The target is a DUF1488 domain-containing protein from Enterobacterales, or possibly one domain of it.

Target sequence: MNQAIQFPDREEWNVITRKVHFPVLINGMLAECTVSESLLHKRYSLNVEAISLFQDNRWDIEEEFEVLIKQDPDQESGTYSLPEDK

Starting minibinder, 65 residues: MTREERIERGLFAIEYMFGAIRKKYKDEVLAAGKRAGLTPRQVQRIVRPIFAEIRRELVAEVRAQ

Here is the predicted structure of the unmutated complex.
Amino acid sequence: MNQAIQFPDREEWNVITRKVHFPVLINGMLAECTVSESLLHKRYSLNVEAISLFQDNRWDIEEEFEVLIKQDPDQESGTYSLPEDK
Amino acid sequence: MTREERIERGLFAIEYMFGAIRKKYKDEVLAAGKRAGLTPRQVQRIVRPIFAEIRRELVAEVRAQ
Repeated sequence: MNQAIQFPDREEWNVITRKVHFPVLINGMLAECTVSESLLHKRYSLNVEAISLFQDNRWDIEEEFEVLIKQDPDQESGTYSLPEDK
Repeated sequence: MTREERIERGLFAIEYMFGAIRKKYKDEVLAAGKRAGLTPRQVQRIVRPIFAEIRRELVAEVRAQ
């Protein structure tokens, strides 16, 4: 299936939500992606800053969001997030 | 259009350009890294500072216009 999902080269750490926020364009429409510090620390490393973990693993994380977006491309909230592991 | 608006549009264009470059060449870069014995994480750590340097120069040019 040909899909126009594109991730601009921008990301930021939100100290209040403690999540990395980054944009995605879905067929030209802007939406937001978030990944929590707890998820990044649990998956990759407890001793590294969340923004660095995102930057080092961005391509894998973007692929996961592509899967989520393809499954629910019309999400009304305009925000996608990876579920936290239990 | 004001100078500030032109700069903002230029900065957003740079962001989208590097995002598009990443998507277009990701598989080739990862495959080359794998042939060299590198993981996807190692490849990303090598590539990121290279693109950051180029982006910084383009941002400076956009801001100087």

The target's site comprises a loop from I5 to R10, strand residues P23, L25 and L30, and a largely acidic helical surface around W59. Binder helices 1 and 2 face it. All structures and effects on binding described here are inferred by computation, not observed. Each variant is ranked against the current lead, initially the starting design.

## Trial 1: F18Y+L30M+Q44I

Owing to F18Y+L30M+Q44I, the complex is predicted to weaken greatly. In the current lead, binder F18 rests against target D9, while binder L30 and Q44 contact target W59. Q44 also hydrogen-bonds to the target backbone at R58 and W59. The variant cannot be placed reliably, and no single edit can be blamed.

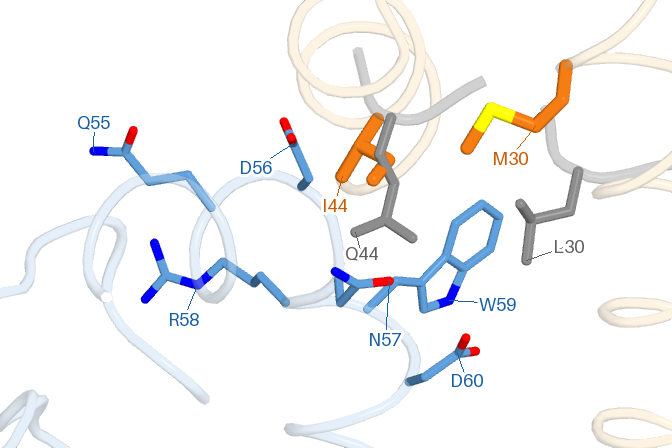
Q44I and L30M near target R58 and W59, with old side chains gray, new ones orange and target residues blue. The close-ups each come from a single predicted structure, whose polar contacts are dashed; the discussion ignores those that don't recur across predictions.

## Trial 2: R22K+K23I+R55P

The R22K+K23I+R55P variant is expected to bind far worse. Binder R22 and R55 form salt bridges with target D9, and all three original residues hydrogen-bond to the target loop's backbone. Lysine offers fewer hydrogen bonds than arginine, isoleucine's side chain offers none, and proline can disrupt a helix. Any of these could contribute, but the variant's placement is uncertain.

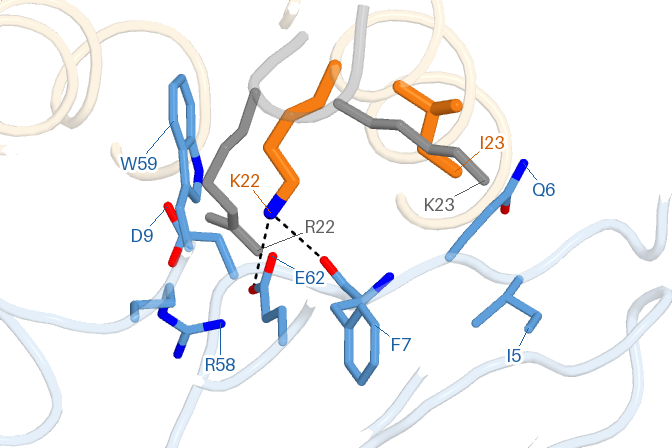
R22K and K23I near target I5, F7, D9 and E62.

## Trial 3: R22Y

The prediction for R22Y is worse binding. Binder R22 bridges target D9 and E62 and hydrogen-bonds to the F7 backbone. No dependable arrangement emerges for tyrosine, which presumably cannot replace a positive charge between two acids.

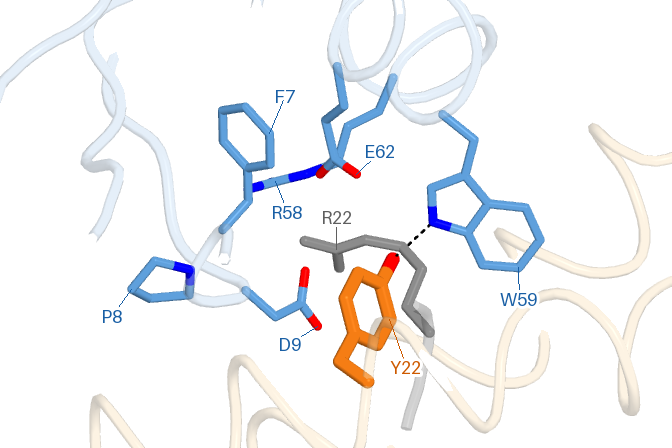
R22Y near target F7, D9 and E62.

## Trial 4: L11T

With L11T, the modelled complex strengthens, and this variant becomes the current lead. Binder L11, in helix 1, has no stable target contact, and threonine only grazes target R10. The benefit may be indirect: binder E8 gains a salt bridge to R10 and binder F12 meets target P8, although binder R48 loses its bridge to target D56.

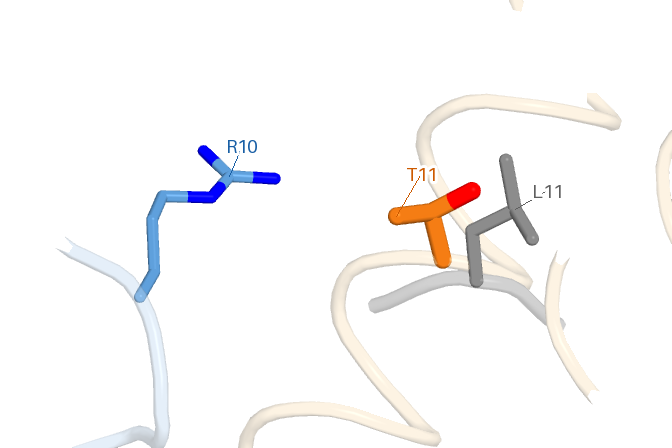
L11T beside target R10.

## Trial 5: F18Y

The F18Y variant is predicted to bind far worse. Both rings lie against target D9, but binder R55 loses its salt bridge to that residue, while other polar contacts form elsewhere. The added hydroxyl may be poorly accommodated here, although the contacts do not explain so large a loss.

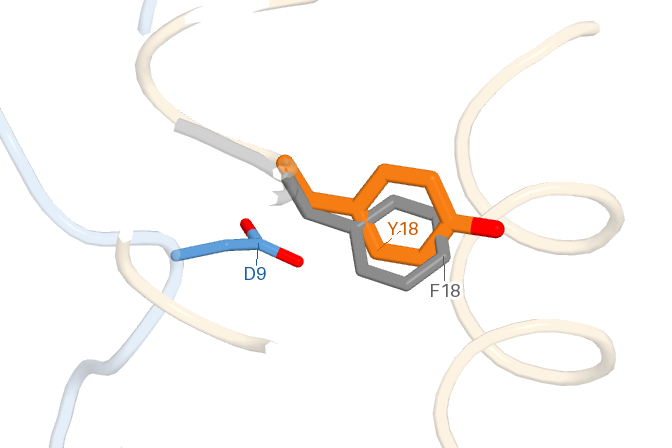
F18Y beside target D9.

## Trial 6: G19M

For G19M, the expectation is much worse binding. Binder G19, in helix 1, just brushes target F7, P8 and D9, and the variant has no well-defined bound position. Glycine probably allows a close approach to the loop that leaves no room for methionine.

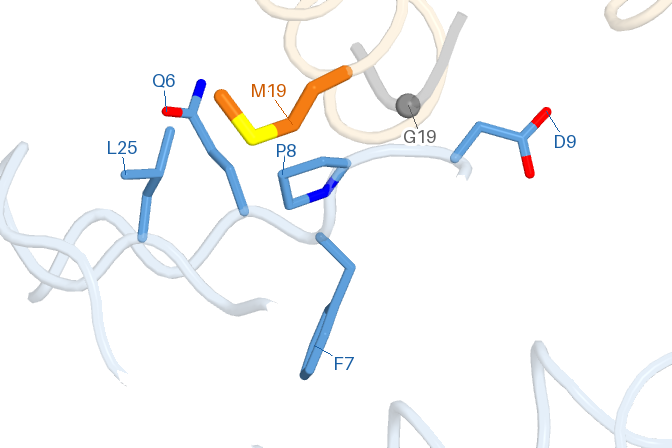
G19M near target F7, P8 and D9.

## Trial 7: E8Q+K26M+Q44R

Owing to E8Q+K26M+Q44R, the computed complex weakens sharply. The edits remove the charges that pair binder E8 with target R10 and binder K26 with target E63, and replace the backbone-bonding Q44. The new contacts cannot be assigned with confidence, nor the three effects separated.

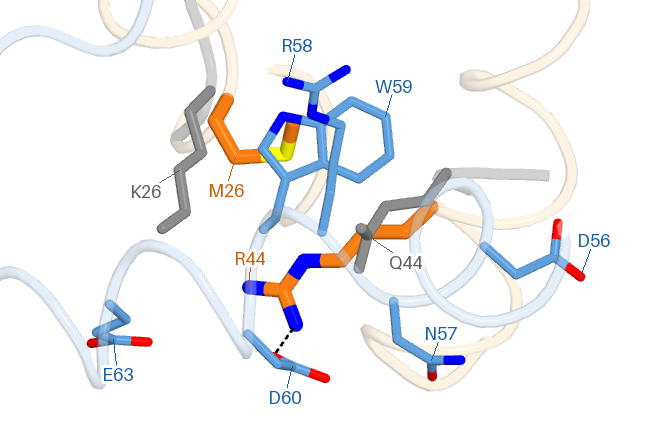
Q44R and K26M near target R58, W59 and E63.

## Trial 8: E15D

The E15D variant is predicted to bind better and becomes the current lead. In binder helix 1, aspartate keeps glutamate's backbone hydrogen bond with target D9 and salt bridge with R10. The shorter side chain may seat the helix more snugly. Binder F12 now reaches target R10 and binder V43 meets target W59, although binder R55 trades its bridge to target D9 for proximity to the like-charged R10.

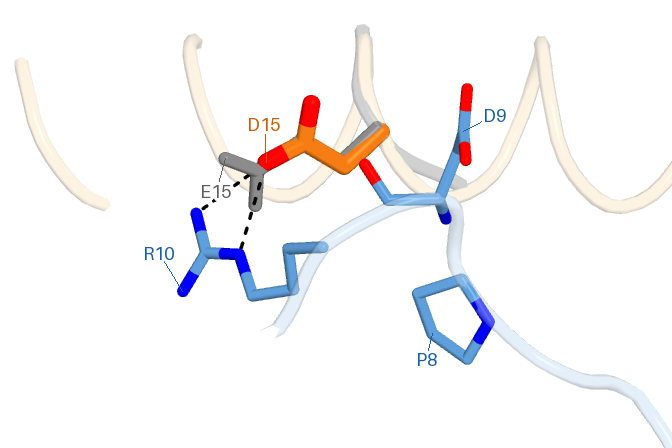
E15D near target P8, D9 and R10.

## Trial 9: R48N

The prediction for R48N is better binding, so the edit is carried forward. In binder helix 2, asparagine retains the hydrogen bond to the target Q55 backbone but gives up arginine's packing on Q55 and salt bridge with D56. A compact side chain may make that bond at less cost in flexibility. Binder R22 and K26 also lose polar contacts, so the contacts alone do not explain the gain.

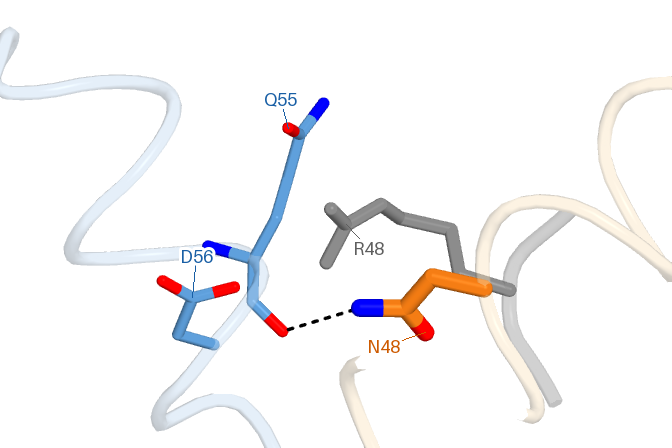
R48N beside target Q55 and D56.

## Trial 10: Y16V

After Y16V, the modelled complex is about as stable as before, and the current lead stays. The binder's tyrosine lies against target Q6 and L25, whereas valine meets P8. One packing contact plausibly compensates for the others.

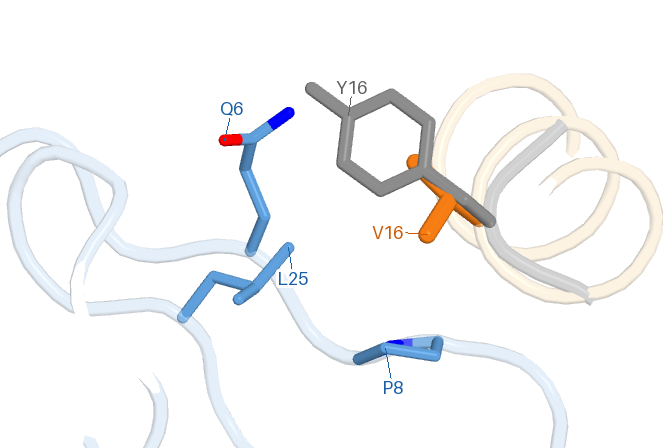
Y16V near target Q6, P8 and L25.

## Trial 11: F18L

The F18L variant is expected to bind about equally well and is not retained. Leucine keeps the contact with target D9, suggesting that an aromatic ring is unnecessary. Binder F12 gains contact with target L30, while binder R22 stops packing against target R58 and W59.

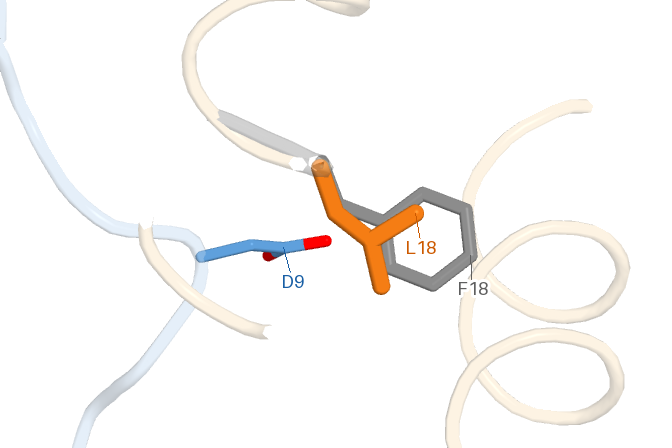
F18L beside target D9.

## Trial 12: Y16V+F18L+R41V

For Y16V+F18L+R41V, the expectation is better binding, and all three edits enter the current lead. Binder V16 contacts target P8 and L25, and binder L18 stays against target D9. In helix 2, V41 keeps arginine's packing against target D56 without the salt bridge. The first two edits are roughly neutral singly, but R41V is not tested alone, so the gain could reflect that edit or the combination.

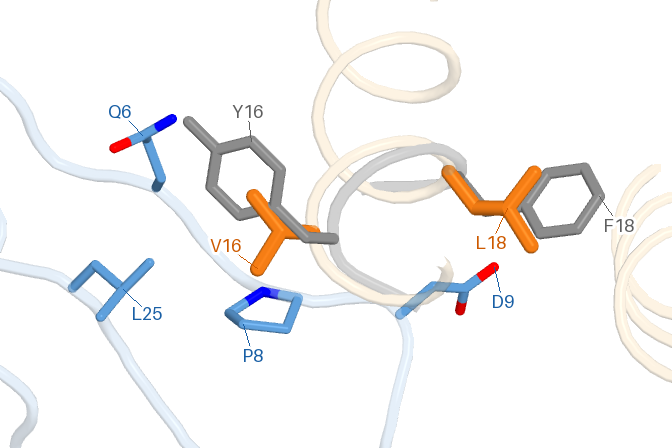
Y16V and F18L near target P8, D9 and L25.

## Trial 13: K26M

Owing to K26M, the complex is predicted to weaken greatly. Binder K26 lies along target W59 and forms a salt bridge with E63. Methionine instead contacts target P8 and P23, and binder K23 loses its hydrogen bond to target I5. This repositioning suggests that the lysine helps hold the binder in register.

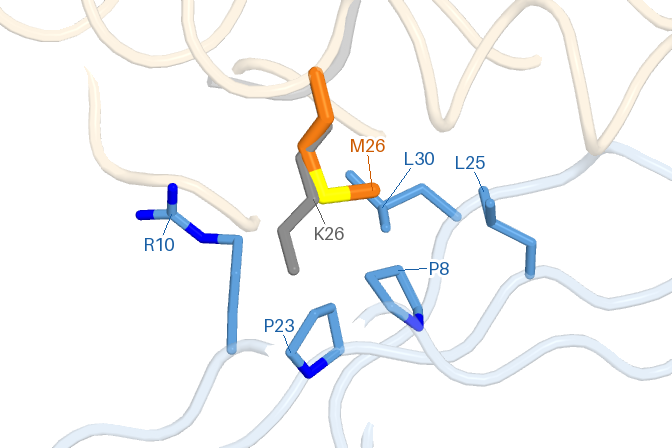
K26M near target P8 and P23, with the old binder superimposed on the new pose.

## Trial 14: K26I

The K26I variant is computed to bind worse. Isoleucine preserves packing against target W59 but cannot pair with E63. Both uncharged replacements lose ground, which points to the value of the salt bridge.

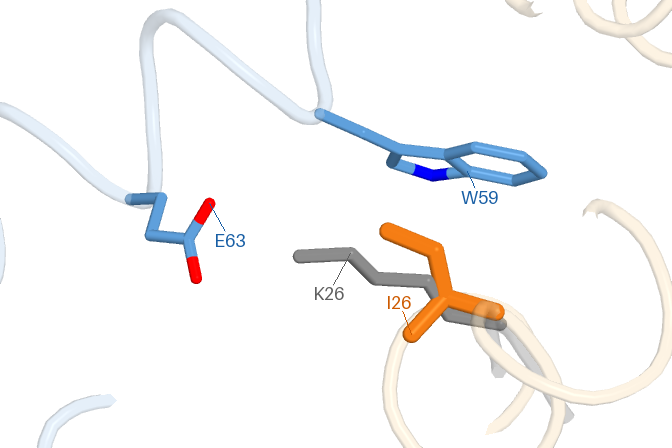
K26I beside target W59 and E63.

## Trial 15: F51A

The prediction for F51A is essentially unchanged binding, and the current lead stays. In binder helix 2, phenylalanine and alanine each make only marginal contact with target D9, so the ring probably adds little to the interface.

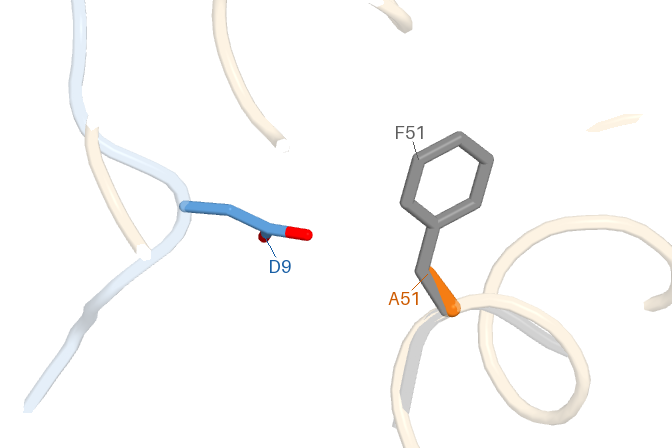
F51A near target D9.

## Trial 16: Q44H

With Q44H, the modelled complex holds about as well as before, and the edit is not retained. Histidine keeps glutamine's hydrogen bonds to the target backbone at D56, R58 and W59 and adds packing against R58. Either polar side chain appears able to fill this role.

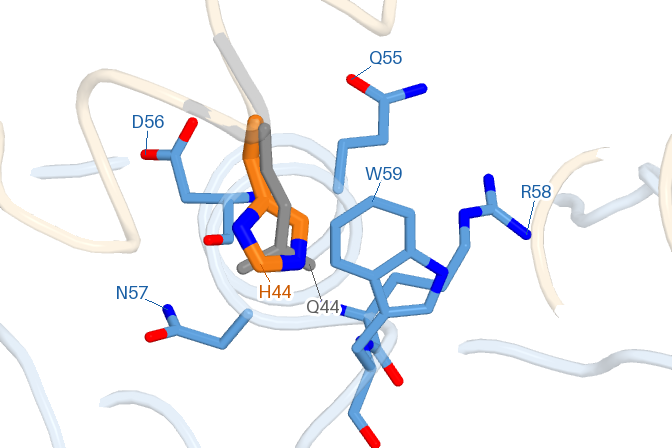
Q44H near target D56, N57, R58 and W59.

## Final design and interface preferences

The best design is that of trial 12, carrying L11T+E15D+Y16V+F18L+R41V+R48N. It is predicted to bind far better than the start, with a confidently modelled interface.

Final sequence: MTREERIERGTFAIDVMLGAIRKKYKDEVLAAGKRAGLTPVQVQRIVNPIFAEIRRELVAEVRAQ

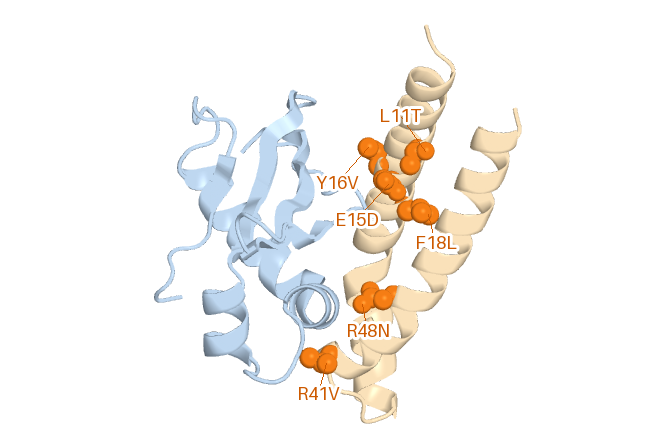
The final complex, with the target pale blue, the binder pale orange and side chains that differ from the start as orange spheres.

Along the target loop and strands, the predictions favor a closely fitting binder helix 1. Acidic E8 and D15 pair with target R10, with aspartate preferred to glutamate at 15 and threonine to leucine at nearby 11. Binder F12 and V16 cover the hydrophobic patch around target P8 and L25. Binder position 18 suits leucine or phenylalanine, and 19 appears to need glycine's small size.

Around target W59, the predictions favor positive charges at binder R22 and K26, paired with target D9 and E63 respectively. In helix 2 they favor neutral hydrogen-bond donors to the target backbone: glutamine or histidine at 44 and asparagine at 48. Salt bridges from binder positions 41 and 48 appear dispensable, as does the ring at 51. The binder substitutions to avoid, on these predictions, are tyrosine at 18 or 22, a bulky side chain at 19 and a nonpolar one at 26.